Engineer: The target is an acyl-CoA thioester hydrolase from Micrococcaceae. Its site combines exposed strands with a neighbouring helix and loops, and the binder is a 63-residue minibinder.

Target sequence: MITATIRPRIDDLGPAGHVHNTVLPAWFQEARHDLVEKFLTPQADNPLPLMIKEYTVTFHRELVLTPDVEIKIVVEKIGNSSFVLYEQAHQGGLLSCESRVVYIYVGSDNRPAPIPEDLRTYLKQHGAD

Starting binder: NDYPVTLRVRATYDGKGRVELEPEAESDVPNPPSYSPAEIERIFRRMKRQIAVSLGIDPDTLN

How do they meet?

Analyst: Every structure and binding outcome here is a computer prediction, not a measurement. The binder's first strand pairs with the target's backbone from Lys53 to Phe59. Its helix lies across that target strand and the target helix bearing Asn21, Thr22 and Pro25. Each trial edits the parent, meaning the best binder so far.

Engineer: Indicate whether leucine 7 to serine raises, lowers or preserves predicted binding.

Analyst: It lowers it sharply. Binder Leu7 pairs with the backbone of target Val57 and rests against target Phe59. With serine, no reliable pose emerges, suggesting that this strand position needs a hydrophobic side chain.

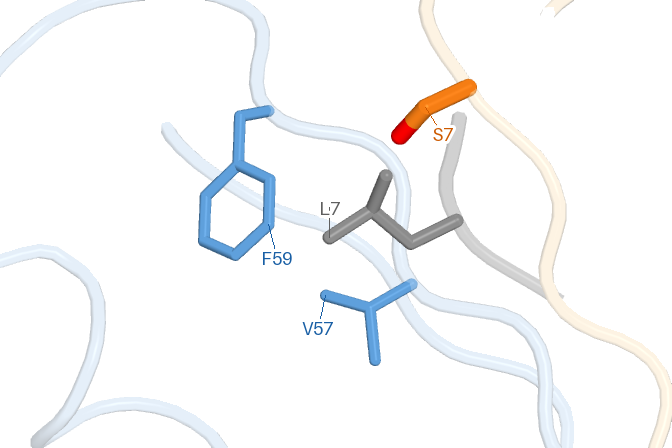
Leucine 7 to serine, overlaid on the parent's pose, with the old side chain gray, the new orange, and target Val57 and Phe59 blue. Throughout, dashed lines are the polar contacts of just the one model drawn; the discussion ignores those that don't recur across predictions.

Engineer: Could arginine 8 to glutamate give the binder a tighter hold?

Analyst: No, a far looser hold is predicted. Arg8, on the binder's strand, lies against target Glu54, while the variant cannot be placed with confidence. The edit reverses a charge beside an acid, but without a dependable pose the cause stays open.

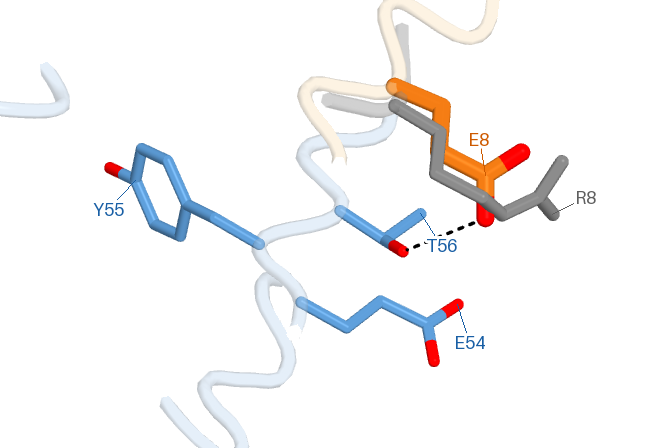
Arginine 8 to glutamate, with target Glu54, Tyr55 and Thr56.

Engineer: Does tyrosine 35 to phenylalanine weaken or strengthen the grip?

Analyst: It strengthens the modelled grip, and this becomes the parent. Either ring, in the binder's loop, meets target Asn21 and Phe59, so the hydroxyl appears dispensable. Elsewhere, binder Tyr3 gains contact with target Phe59, His60 and Arg61, while binder Arg10 and Tyr13 lose some packing. The benefit may therefore be indirect.

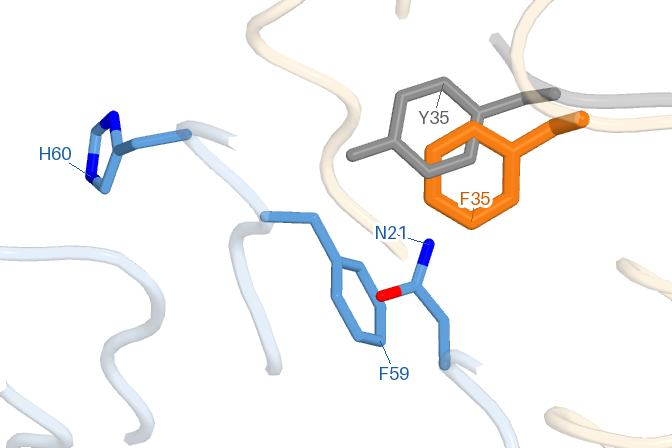
Tyrosine 35 to phenylalanine, with target Asn21, Phe59 and His60.

Engineer: Say whether arginine 46 to tyrosine raises binding.

Analyst: It doesn't; predicted binding falls. Arg46, on the binder's helix, touches target Thr22 and hydrogen-bonds to its backbone. Tyrosine instead meets target Pro25 and Ala26 and bonds to Gln29. Binder Gln50 trades its bond to target Pro25 for one to Gln29, so the ring may disturb its neighbours.

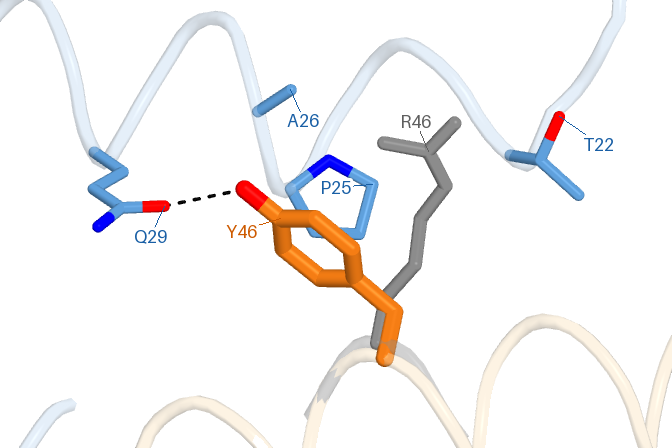
Arginine 46 to tyrosine, with target Thr22, Pro25, Ala26 and Gln29.

Engineer: Does proline 4 to threonine raise, lower or preserve binding?

Analyst: It raises predicted binding and is carried forward. Binder Pro4 only grazes target Thr58, Phe59 and His60. Threonine sits against His60 and hydrogen-bonds to it, and binder Tyr3 adds a backbone bond to that histidine. Threonine offers a hydroxyl and suits strands better than proline, and either could help.

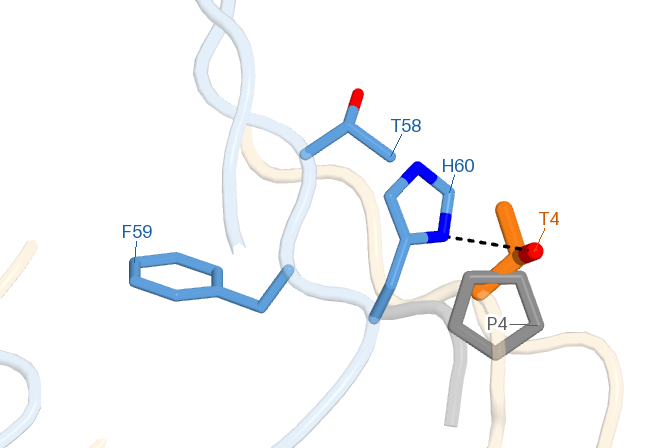
Proline 4 to threonine, with target Thr58, Phe59 and His60.

Engineer: Could arginine 46 to alanine tighten the hold?

Analyst: No, the computed hold stays similar, and the parent stays. In this parent, binder Arg46 contacts target Pro25. Alanine does too, while binder Arg42 picks up target Thr22. The long, charged side chain seems unnecessary, which points to bulk as tyrosine's problem.

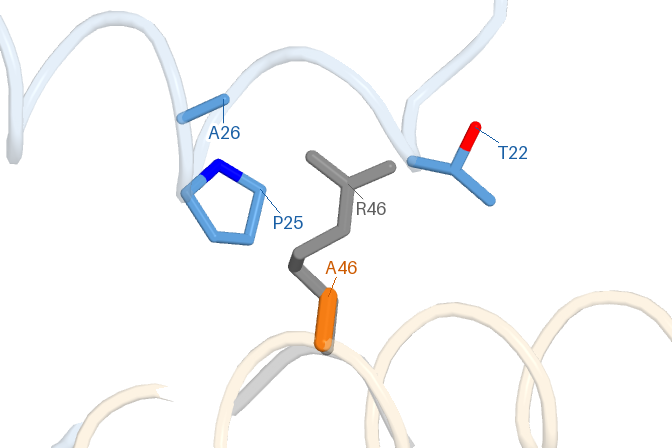
Arginine 46 to alanine, with target Thr22, Pro25 and Ala26.

Engineer: Is the grip weaker or stronger with arginine 10 to tyrosine?

Analyst: Neither, the predicted grip is essentially unchanged, so the edit is dropped. The binder's strand exchanges a salt bridge to target Glu54 for ring packing there, and binder Arg8 gains a hydrogen bond to target Thr56. These changes may offset each other.

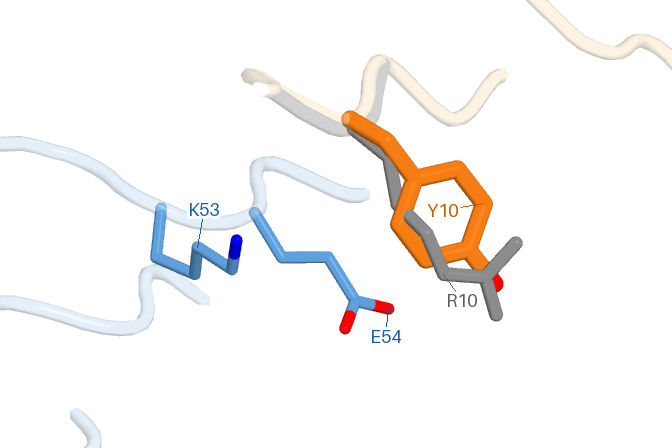
Arginine 10 to tyrosine, with target Lys53 and Glu54.

Engineer: Say whether alanine 11 to glutamate raises binding.

Analyst: It doesn't; computed binding drops steeply. Binder Ala11 nestles against target Lys53 and pairs with its backbone, whereas glutamate merely brushes target Met51. Farther along the strand, contacts with target His60 and Phe59 also go. A long, charged side chain probably disrupts this close pairing.

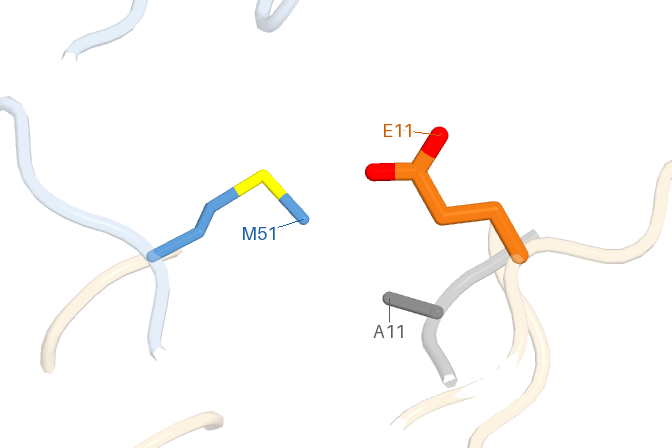
Alanine 11 to glutamate, with the parent overlaid on the new pose beside target Met51.

Engineer: Indicate whether serine 34 to glycine raises, lowers or preserves binding.

Analyst: It raises it in the prediction, giving a new parent. Ser34, in the binder's loop, hydrogen-bonds to target Glu62. Glycine hardly reaches target Asn21 or Glu62, and binder Tyr3 also loses a bond to Glu62. The contacts don't explain the gain, though glycine might let the loop relax.

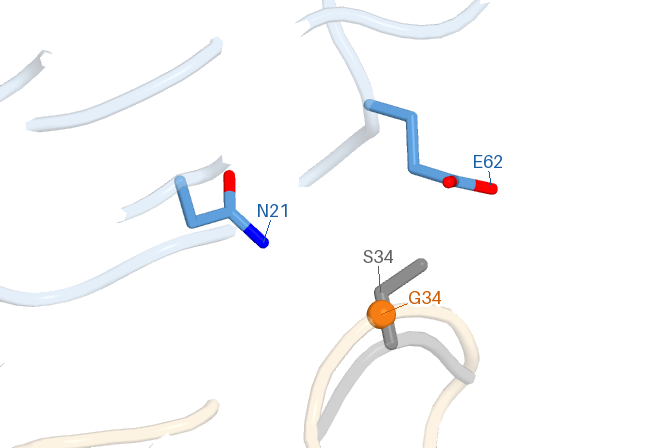
Serine 34 to glycine, with target Asn21 and Glu62.

Engineer: Could tyrosine 3 to aspartate give a tighter hold?

Analyst: No, the modelled hold is looser. Binder Tyr3 lies along target Phe59, His60 and Arg61, with hydrogen bonds to His60 and the Glu62 backbone. Aspartate keeps only faint contact, and binder Asp2 loses its salt bridge to target Arg61. The short acid seems unable to anchor this end of the strand.

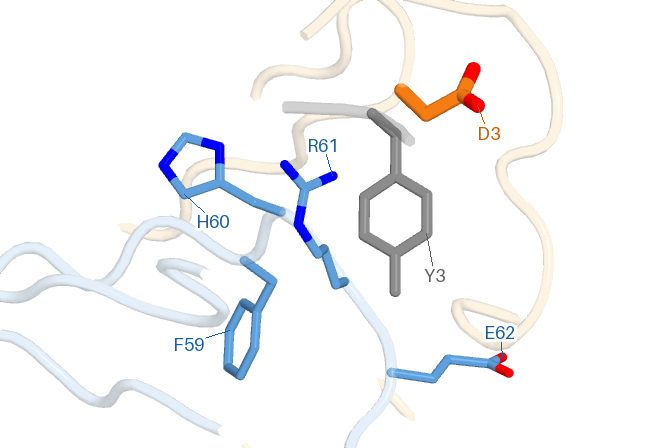
Tyrosine 3 to aspartate, with target Phe59, His60, Arg61 and Glu62.

Engineer: Does isoleucine 43 to alanine weaken or strengthen the grip?

Analyst: It weakens the expected grip. From the binder's helix, Ile43 reaches target Asn21, Thr22 and Phe59, while alanine reaches only Thr22. The larger hydrophobic side chain probably fills the space between the target's helix and strand.

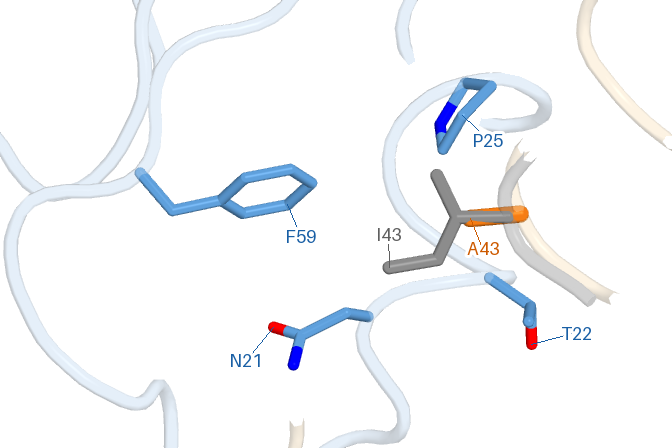
Isoleucine 43 to alanine, with target Asn21, Thr22, Pro25 and Phe59.

Engineer: Say whether valine 5 to tryptophan raises binding.

Analyst: It doesn't; it lowers predicted binding. Both residues pair with the backbone of target Phe59, and tryptophan adds packing there, but binder Arg8 loses touch with target Thr56. The large ring may shift the strand, outweighing the added contact.

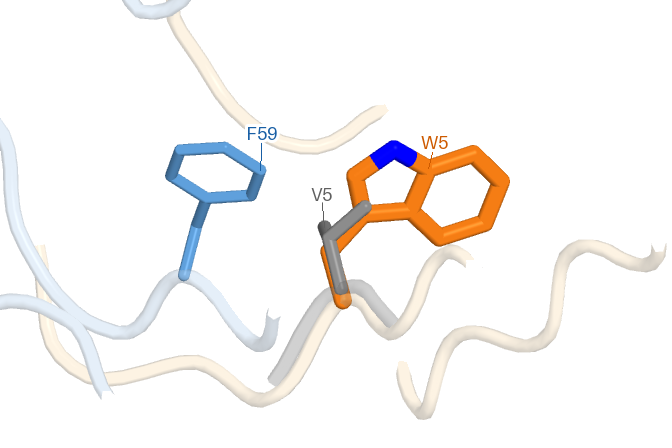
Valine 5 to tryptophan, with target Phe59.

Engineer: Does arginine 8 to aspartate raise, lower or preserve binding?

Analyst: It preserves computed binding, and the parent stands. Binder Arg8 rests on target Glu54 and Thr56. Aspartate puts a like charge against Glu54 but hydrogen-bonds to Thr56, perhaps in compensation. Charge alone thus cannot explain the glutamate result; side-chain length or the different parent may matter.

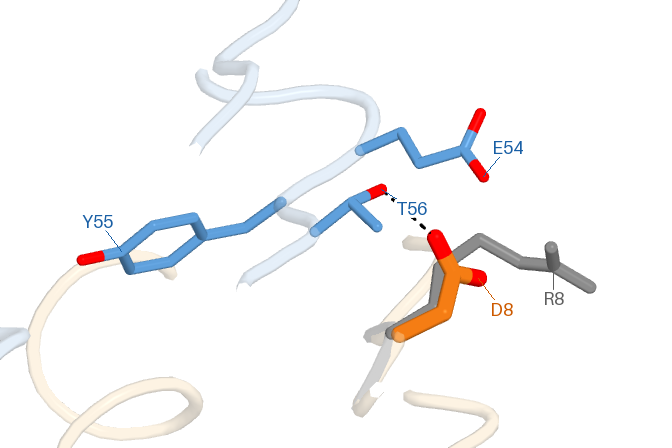
Arginine 8 to aspartate, with target Glu54, Tyr55 and Thr56.

Engineer: Could tyrosine 3 to tryptophan tighten the hold?

Analyst: No, a looser hold is expected. Tryptophan still covers target Phe59, His60 and Arg61, but the hydrogen bonds to His60 and Glu62 disappear, as does binder Asp2's salt bridge. Aspartate lost these too, so tyrosine's value likely includes this polar network.

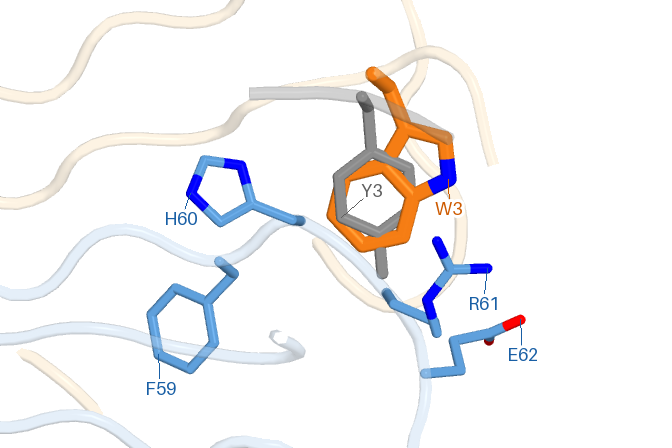
Tyrosine 3 to tryptophan, with target Phe59, His60, Arg61 and Glu62.

Engineer: Tell me whether asparagine 1 to histidine weakens or strengthens the grip.

Analyst: Neither, the modelled grip is about the same, and the edit is not kept. Binder Asn1 skims target His60, and histidine skims both His60 and Arg61, apparently too lightly to matter.

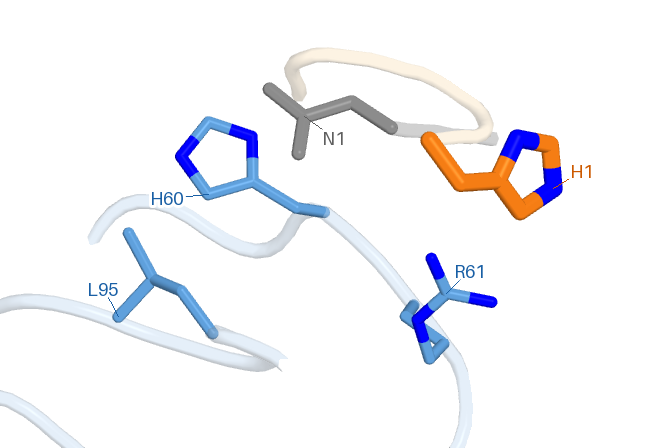
Asparagine 1 to histidine, with target His60, Arg61 and Leu95.

Engineer: Say whether asparagine 1 to serine raises binding.

Analyst: It doesn't; predicted binding is flat, and the parent remains. Serine, like asparagine, scarcely meets target His60, suggesting that the binder's first residue contributes little.

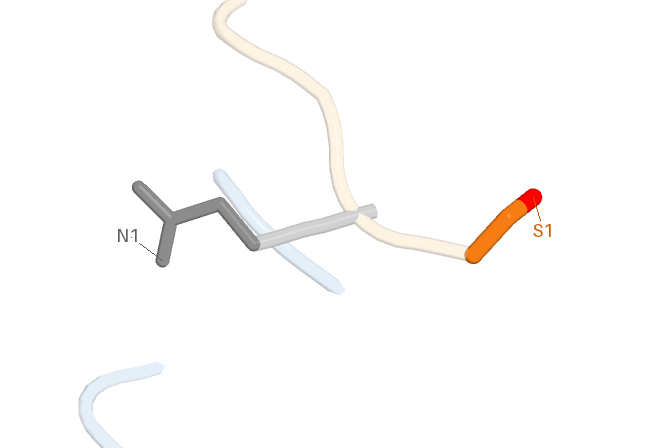
Asparagine 1 to serine, with the parent overlaid on the new pose and no target residue near enough to draw.

Engineer: Indicate whether methionine 47 to phenylalanine raises, lowers or preserves binding.

Analyst: It lowers computed binding. Met47, on the binder's helix, fits against target Pro25, Tyr55, Thr56 and Val57. Phenylalanine loses Thr56, and binder Gln50 loses its hydrogen bond to target Tyr55. A flexible chain probably follows this surface better than a rigid ring.

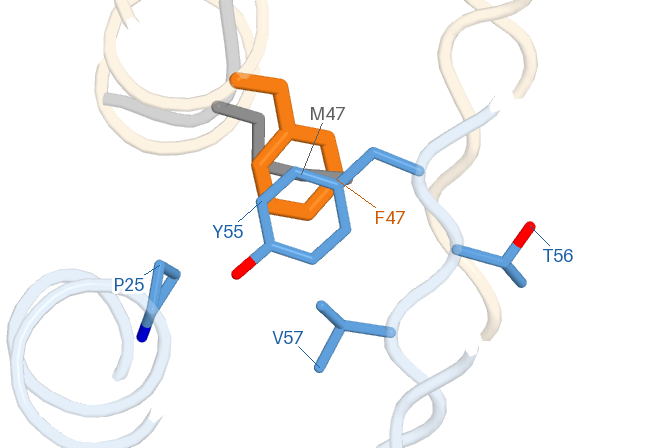
Methionine 47 to phenylalanine, with target Pro25, Tyr55, Thr56 and Val57.

Engineer: Could valine 9 to isoleucine give a tighter hold?

Analyst: No, the predicted hold stays similar, so valine stays. Both branched residues suit a strand and make the same backbone pairing with target Tyr55. The extra methylene finds no new contact.

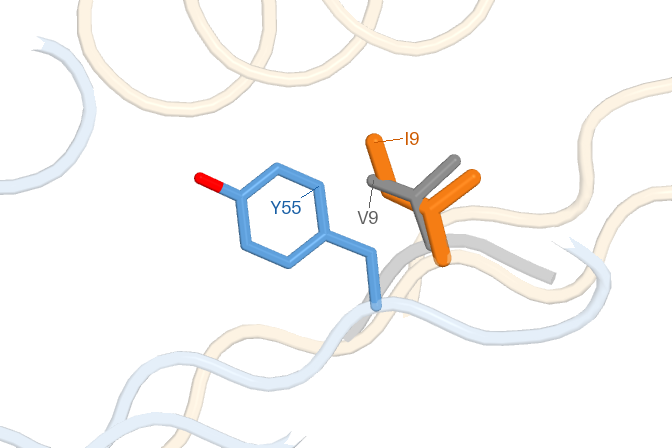
Valine 9 to isoleucine, with target Tyr55.

Engineer: Does leucine 55 to alanine weaken or strengthen the grip?

Analyst: It strengthens the predicted grip and is kept. At this position on the binder's helix, both residues touch target Met51, but with alanine, binder Ser54 gains a hydrogen bond to the backbone of target Leu50. The smaller side chain may let the helix settle closer.

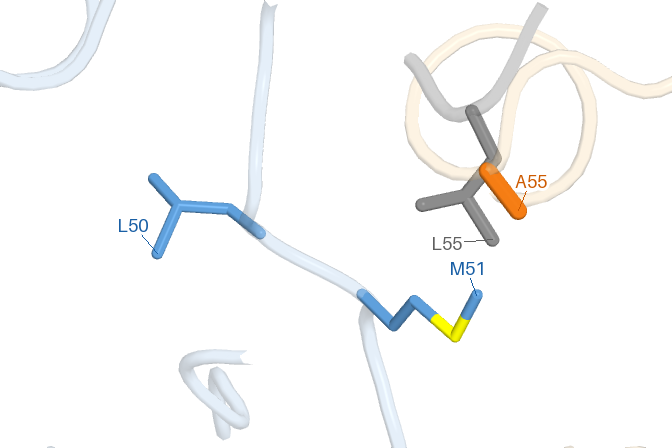
Leucine 55 to alanine, with target Leu50 and Met51.

Engineer: Which design ranks best overall?

Analyst: The one combining tyrosine 35 to phenylalanine, proline 4 to threonine, serine 34 to glycine and leucine 55 to alanine. Its predicted binding is far better than the starting binder's, and its interface is modelled with confidence.

Final binder: NDYTVTLRVRATYDGKGRVELEPEAESDVPNPPGFSPAEIERIFRRMKRQIAVSAGIDPDTLN

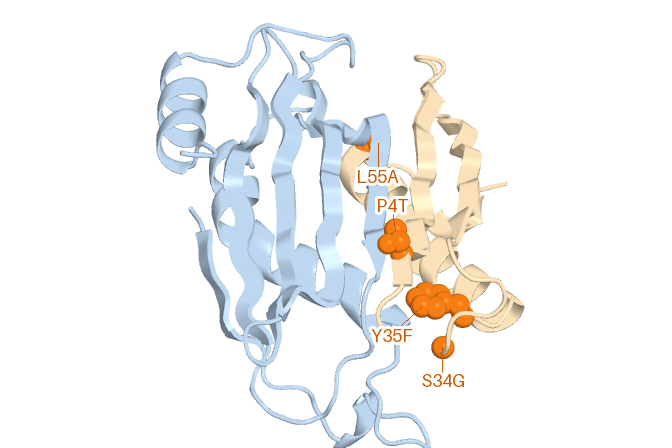
The final complex, with the target pale blue, the binder pale orange and side chains that differ from the start as orange spheres.

Engineer: What does this target want from a binder?

Analyst: The predictions favor a strand paired along target Lys53 to His60. On the binder, that means tyrosine at 3 for packing and hydrogen bonds, threonine over proline at 4, compact valine at 5, hydrophobic leucine at 7 and small alanine at 11. Positions 1, 9 and 10 tolerate the replacements tried. In the loop, glycine is favored at 34 and phenylalanine at 35.

On the binder's helix, they favor Ile43 spanning target Asn21, Thr22 and Phe59, flexible Met47 against target Pro25 and Tyr55, undisturbed hydrogen bonds from binder Gln50, and a small residue at 55 beside target Met51.

They disfavor glutamate at binder positions 8 and 11, aspartate at 3, serine at 7 and alanine at 43. Extra bulk also fares poorly as tryptophan at 3 or 5, tyrosine at 46 or phenylalanine at 47, each of which costs contacts elsewhere in the modelled interface.